Mutational analysis of a minibinder against Clostridium Syd

The target was the Syd protein from Clostridium: MNIKDGMGEFFEKMLTGYEQTSQGLPMRPKTSIDKGEIFVGKENEDGWSRWKPIKKDTKEEFKNIENLLSITINNDIKEYFNSYWFLELKGDFKKKTITLEPVIPGRELKKFERKLKGYIEVHDGNNKYIPIGSEANTGYLIVMENSTGIIKLENHDTGKFRSISENLYELIANLEPVVIDFED

The starting minibinder had this sequence: MATITITVEVDEEMKEDIQELKEYLKAFGGSLETKDGKAKITLPADVITIKVSKKNGKYSVASIKAKPKNKIKPKNKKRIEIALFQFLGFPKLV

Backbone model:
């Protein structure tokens, strides 16, 4: 089982859950700069539009980021960014609510690169970890230890790390999608 | 109503992200104003908690947590979390 398969299973569960809601699909605001292919149907009166994940047929190159930051990014992260276009990957995992980095058409690696640069800067040049998301209840960071692929929770207040998953596939495979009925 | 205000450094590469964030913030009664390479972000204090960290004499946004409230629609909480996480990863505070 690979990252793409795990993401596919997650999105299938997510879409099945949303079929039970009033709007039938996940929703998010469509801004003036958003590209339209991922959006489904018309915006509602509040400017929200339904969307669904799309299998990605392009491949992002990480060489420029790797050269700029003097790292070799773990292949699991490369596969993650090259599997789907999607606006949200949010799920419950062992009493945590985890949100992973979205892969948004037109923004590809831009936000990821900015976050990684900023992360390394605030950690005094330490490039051992790669931020890939956050935990909603605490605001703590979800990071990958780049060399091992181990997923950790970083408490930014204490600087301590705690392993939460052996790898990105296992994390994604064990997420239960957060489904929201937007009609309410 | 009490508000939280933060000011972060921004550059030209962030122009589209700033516009996206400005549009998202309106949904929560917030605002974003830019001037002289800085973005001033204002939010209702009863909607979010912002944690900051200090390293080497500089402050950065470490995390943002939406406060649960009976009146807050799930879409508004989700909009805050998505926009702030996507934009405010590790901006330099002013």
């Amino acid at each position: 089982m690979n990252i793409k398969d795990g993401m596919g299973e997650f999105f299938e569960k997510m879409l099945t859950g949303y079929e039970q809601t009033s709007q039938g699909l996940p929703m998010r605001p469509k801004t003036s700069i958003d590209k339209g292919e991922i959006f489904v149907g018309k915006e509602n009166e509040d400017g929200w539009s339904r969307w669904k994940p799309i299998k990605k047929d392009t491949k992002e190159e990480f060489k420029n980021i790797e050269n700029l930051l003097s790292i070799t990014i773990n292949n699991d992260i490369k596969e993650y960014f090259n599997s789907y276009w999607f606006l949200e990957l949010k799920g419950d995992f062992k009493k945590k609510t985890i949100t992973l980095e979205p892969v948004i058409p037109g923004r590809e690696l831009k936000k990821f690169e900015r976050k990684l640069k900023g992360y390394i800067e605030v950690h005094d040049g330490n490039n051992k970890y790669i931020p890939i998301g956050s935990e909603a209840n605490t605001g703590y960071l979800i990071v990958m230890e780049n060399s091992t692929g181990i997923i950790k929770l970083e408490n930014h207040d204490t600087g301590k790390f705690r392993s939460i998953s052996e790898n990105l596939y296992e994390l994604i495979a064990n997420l239960e999608p957060v489904v929201i009925d937007f009609e309410d | 109503m009490a508000t939280i205000t933060i000011t972060v450094e921004v550059d030209e590469e962030m122009k589209e992200d700033i516009q996206e964030l400005k549009e998202y913030l309106k949904a929560f009664g917030g605002s974003l104003e830019t001037k002289d390479g800085k973005a001033k972000i204002t939010l209702p204090a009863d909607v979010i908690t912002i944690k900051v960290s200090k390293k080497n004499g500089k402050y950065s946004v470490a995390s943002i947590k939406a406060k649960p409230k009976n009146k807050i629609k799930p879409k508004n909480k989700k909009r805050i979390e998505i926009a702030l996480f996507q934009f405010l990863g590790f901006p330099k505070l002013v």

All structures and effects on binding described here were computed, not measured.

The first round introduced Phe85→Gln into the starting design, which served as the reference. In the binder's second helix, Phe85 had rested against target Gly133 and Ser134, with a backbone hydrogen bond to Lys115. The mutation was predicted to impair binding. No reliable pose emerged, but a polar amide probably replaced the ring's packing poorly.

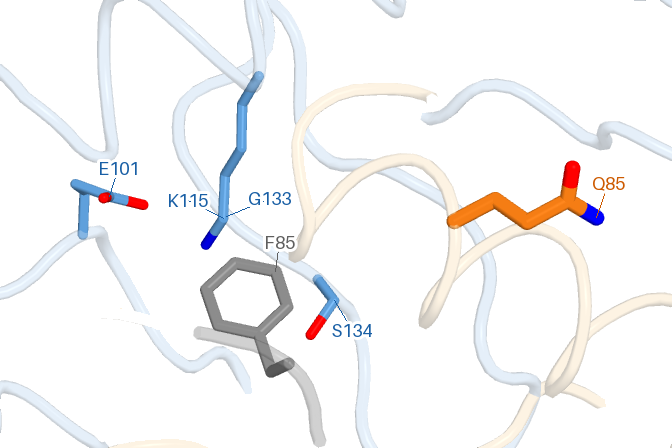
Phe85→Gln overlaid on the reference pose near target Lys115, Gly133 and Ser134, with the old side chain gray, the new one orange and target residues blue. In every panel, a dashed line is a polar contact in that particular model; a bond that most other predictions lack is treated as absent in the text.

Glu20→Ser altered the first helix, where the glutamate formed salt bridges with target Arg28, Arg107 and Lys111, touched Ile33 and lay near the like-charged Asp34. The result was a predicted loss. The variant could not be placed with confidence; removing the charge facing this basic patch was the likely cause.

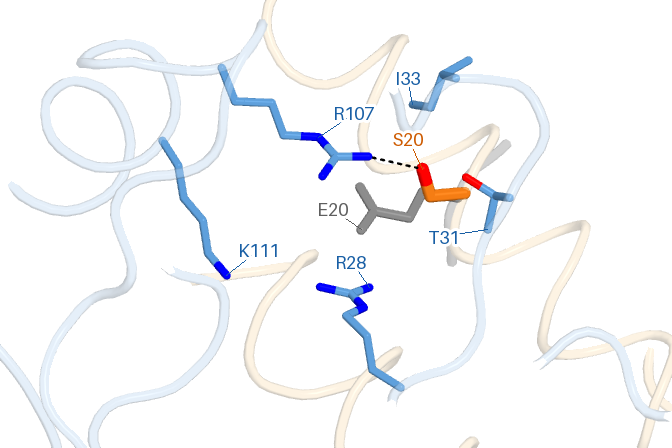
Glu20→Ser beside target Arg28, Arg107 and Lys111.

Gln86→Asn + Phe90→Tyr came next. Gln86, in the second helix, grazed target Leu87, Pro102, Ile104, Lys111 and Lys115, while loop residue Phe90 lay against target Gly118, Tyr119, Val122 and Leu141. The pair was inferior by the score and gave no dependable pose. A hydroxyl may have suited that largely nonpolar patch poorly, though either mutation could have been responsible.

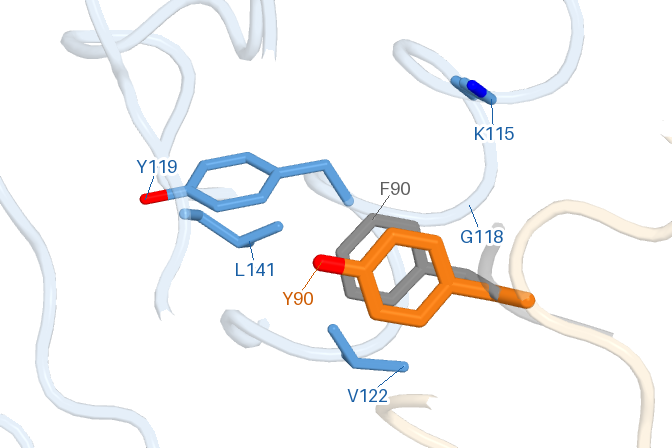
Phe90→Tyr beside target Gly118, Tyr119, Val122 and Leu141.

Pro74→Lys + Phe90→Leu changed the same phenylalanine and a loop proline that had no persistent target contact. A large predicted loss followed. Without a trustworthy pose, a loosened loop could not be distinguished from altered packing at position 90.

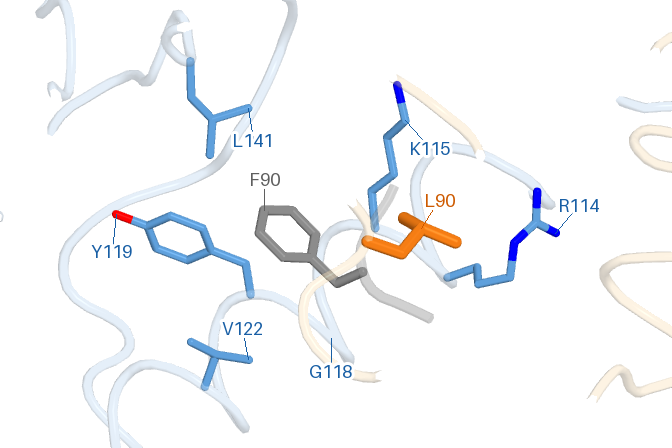
Phe90→Leu near target Tyr119, Val122 and Leu141.

Glu20→His replaced the acid facing target Arg28, Arg107 and Lys111 with an imidazole. The modelled interaction got weaker, and its geometry was uncertain. Like serine, histidine lacks a negative charge, which pointed again to the salt bridges.

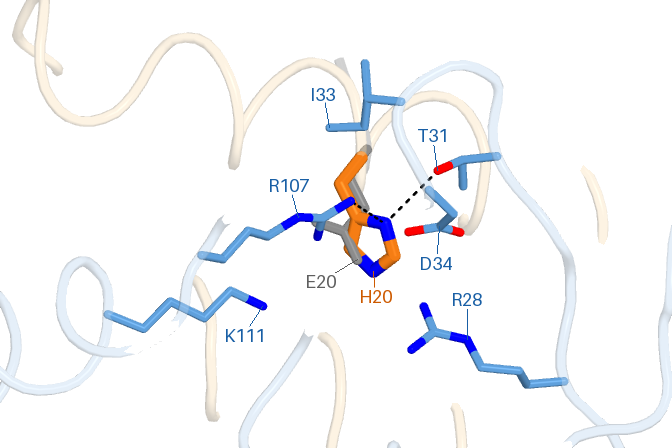
Glu20→His among target Arg28, Asp34, Arg107 and Lys111.

Gln86→Ala trimmed the side chain that brushed the target around Pro102 and Lys115. This was predicted to be deleterious. No firm pose was obtained, and the glutamine's faint contacts did not explain the result.

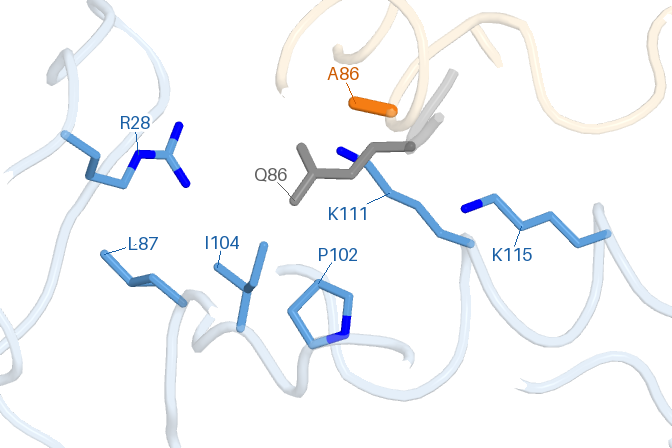
Gln86→Ala near target Pro102, Ile104, Lys111 and Lys115.

Phe85→Asp + Phe90→Lys put charges in place of the rings lying against target Gly133 and Ser134 and around Val122, respectively. Together they were predicted to impair binding. The binder's placement was unresolved, but burying charges on these uncharged surfaces would plausibly be costly.

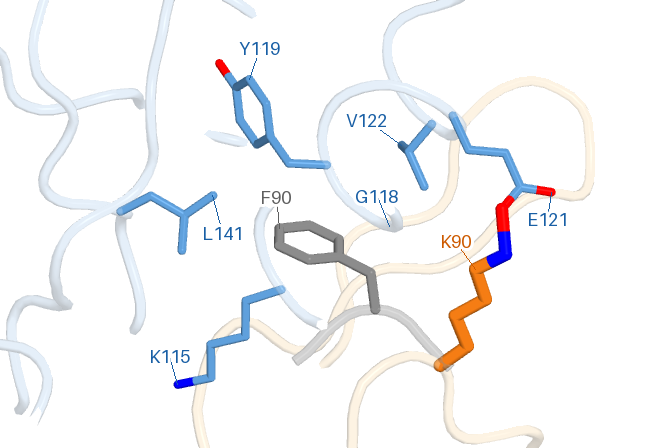
Phe90→Lys near target Tyr119, Glu121, Val122 and Leu141.

Phe90→Val, made alone, exchanged the ring on target Gly118, Tyr119, Val122 and Leu141 for a small branched group. The variant was inferior by the score and lacked a credible pose. Hydrophobic character alone was apparently insufficient here.

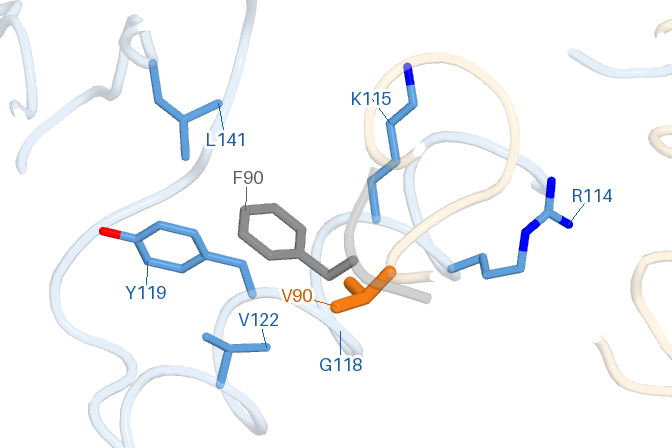
Phe90→Val beside target Gly118, Tyr119, Val122 and Leu141.

Ile72→Pro, also made on the starting design, changed a loop residue with no lasting target contact. It produced a large predicted gain and became the reference. In a shifted pose, Pro72 nestled against target Met27, Trp48 and Phe182. Binder Phe28 reached target Trp48, binder Ser53 met target His156, and binder Lys51 replaced Lys65 in hydrogen bonding to the backbone of target Asn137. Binder Tyr24 lost its hydrogen bond to target Arg28, and binder Ala62 left target His156. Proline probably stiffened the loop in a shape that presented its ring to the hydrophobic cluster.

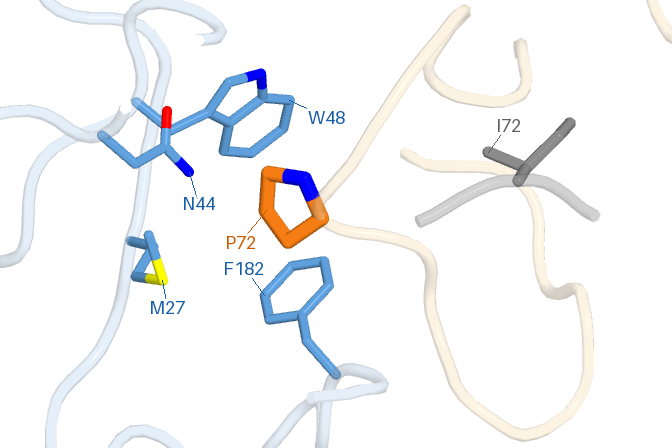
Ile72→Pro near target Met27, Trp48 and Phe182, with the old binder overlaid on the new pose.

Glu20→Tyr + Lys75→Asp was tested on this new reference. Glu20 still bridged the basic patch, while loop residue Lys75 lay along target Asp181, Phe182 and Glu183, holding Asp181 through a salt bridge and a backbone hydrogen bond. The modelled interaction got much weaker, and the pose moved. Tyr20 hydrogen bonded to target Arg28 and packed against nearby residues, while Asp75 paired with target Lys90 and touched Ile180. These contacts seemingly did not compensate for the lost salt bridges and backbone pairing, although neither mutation was isolated.

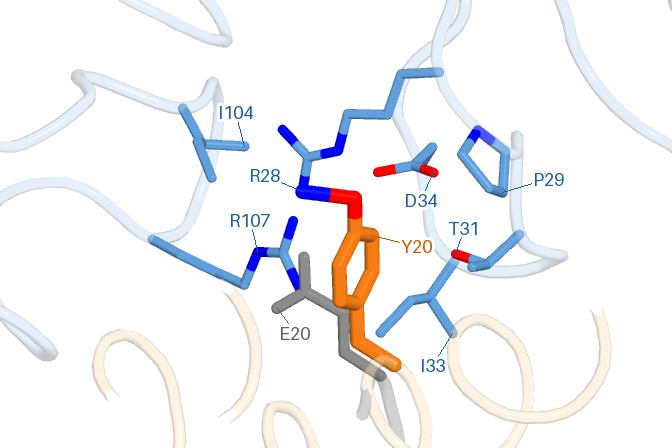
Glu20→Tyr among target Arg28, Thr31, Ile33, Asp34 and Arg107.

Gln86→Asn shortened a residue that now leaned on target Pro102 and made backbone hydrogen bonds to Lys111 and Lys115. It was predicted to be strongly deleterious. Asn86 only skimmed those residues, and the binder shifted, breaking the salt bridge from its Asp17 to target Arg107. Asparagine's shorter reach may have unseated the helix, consistent with the earlier alanine result.

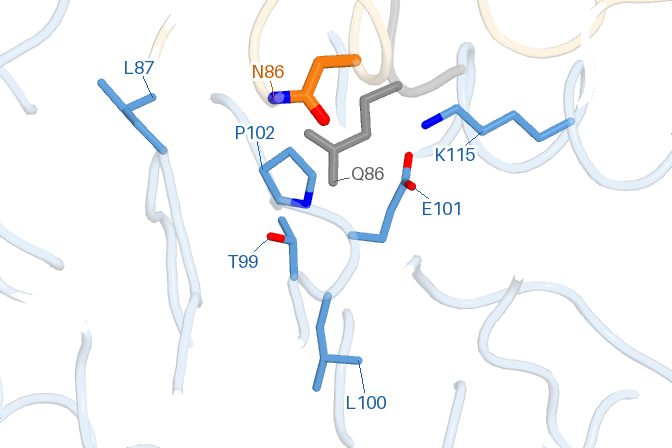
Gln86→Asn near target Glu101, Pro102 and Lys115.

Glu20→Ser was then made with Pro72 present, again removing the partner of target Arg28, Arg107 and Lys111. The predicted loss was large. Ser20 hydrogen bonded to target Thr31 and touched Ile33, suggesting that a neutral polar contact could not stand in for charge pairing.

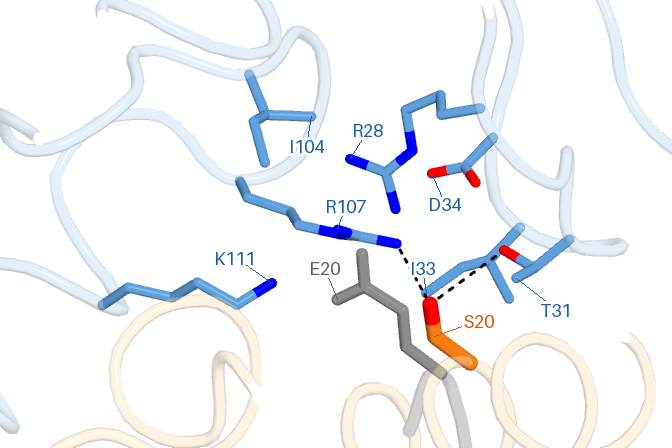
Glu20→Ser near target Arg28, Thr31, Ile33, Arg107 and Lys111.

Lys55→Ala + Leu88→Ala removed a loop lysine that touched target His123 and paired with Glu154, and a second-helix leucine in glancing contact with target Arg114. The variant was far inferior by the score. Ala55 met target Val122, while Ala88 contacted target Arg114 and the backbone of Lys115. The pose shifted, however, separating binder Asp17 from target Lys111 and binder Glu20 from target Arg28. Losing these salt bridges may have outweighed the new contacts.

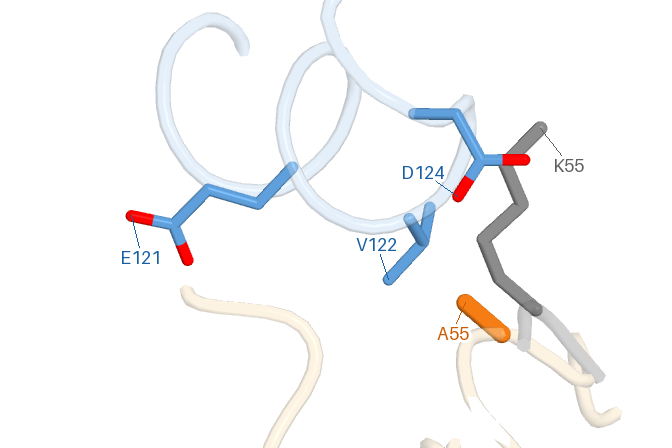
Lys55→Ala near target Glu121, Val122 and Asp124, with the old binder overlaid on the new pose.

Ser53→His + Gln86→Glu enlarged a loop residue next to target His156 and charged the one beside target Pro102. The combination was predicted to impair binding severely, and no reliable pose was found. Crowding at position 53 or an unfavorable charge at 86 could have contributed.

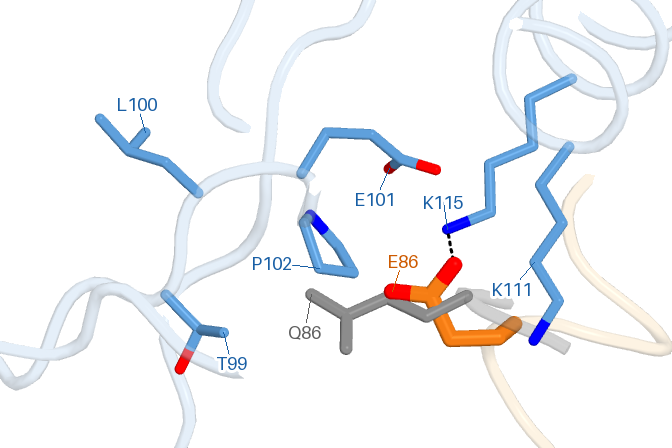
Gln86→Glu near target Glu101, Pro102, Lys111 and Lys115.

Ser53→Asn + Phe90→Pro changed the serine at target His156 and the ring on target Gly118, Tyr119, Val122 and Leu141. The pair was predicted to improve binding and joined Pro72 in the reference. Asn53 touched target His156 and Asp157, and Pro90 kept the phenylalanine's partners except Leu141, which binder Phe85 took up. Binder Leu88 gained a backbone hydrogen bond to target Arg114, although binder Lys55 lost target His123 and Glu154. Given the earlier losses at position 90, proline's backbone constraint may have mattered, but the gain could equally have come from Asn53 or depended on Pro72.

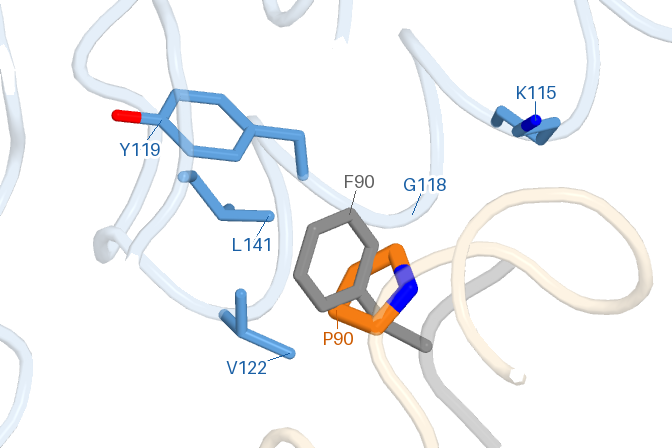
Phe90→Pro beside target Gly118, Tyr119, Val122 and Leu141.

Leu88→Phe enlarged the residue whose backbone now bonded to target Arg114. The modelled interaction became far weaker. The variant had no well-defined pose, so the contacts offered no explanation, though the ring may have been too bulky for this part of the helix.

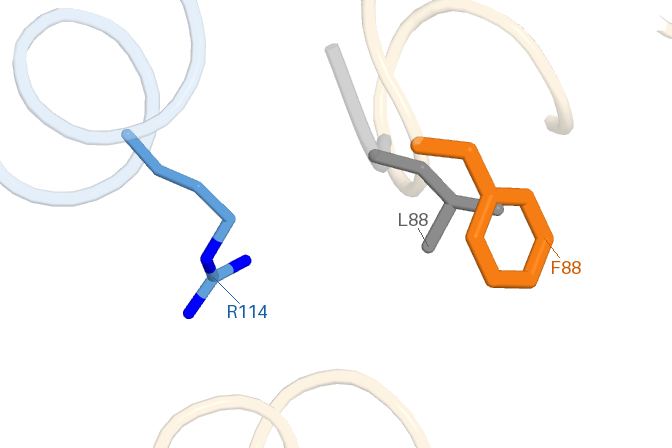
Leu88→Phe beside target Arg114.

Phe85→Leu replaced a residue that packed against target Lys115, Pro131 and Leu141 and bonded to Lys115 through its backbone. A large predicted loss resulted, with no dependable pose. Taken with the glutamine variant, this suggested that the site needed the ring's size and flat shape as well as its hydrophobicity.

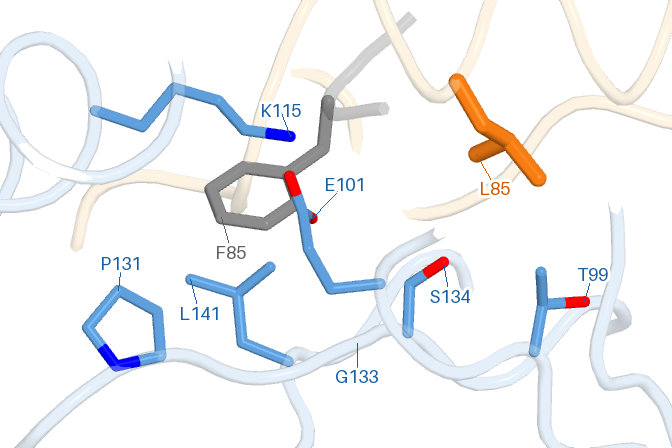
Phe85→Leu overlaid on the reference pose near target Lys115, Pro131 and Leu141.

The best design carried Ser53→Asn + Ile72→Pro + Phe90→Pro, had a confidently modelled interface and was far superior to the start by the score: MATITITVEVDEEMKEDIQELKEYLKAFGGSLETKDGKAKITLPADVITIKVNKKNGKYSVASIKAKPKNKPKPKNKKRIEIALFQFLGPPKLV

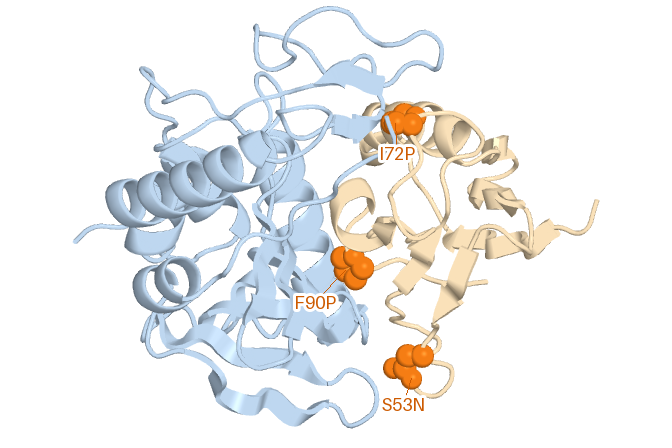
The final complex, with the target pale blue, the binder pale orange and side chains that differ from the start as orange spheres.

Overall, the predictions favored an acid at binder position 20 facing target Arg28, Arg107 and Lys111, a proline at 72 against target Met27, Trp48 and Phe182, and a phenylalanine at 85 against target Lys115, Pro131 and Leu141. They also favored keeping binder Gln86 and Leu88, in a helix whose backbone bonded to target Lys111, Arg114 and Lys115. Binder Asn53 and Pro90 were supported only as a pair, and the case for retaining Lys55, Pro74 and Lys75 likewise rested on double mutations. The predictions argued against neutralizing position 20, placing polar or smaller side chains at 85, shortening 86, and introducing phenylalanine at 88 or valine at 90.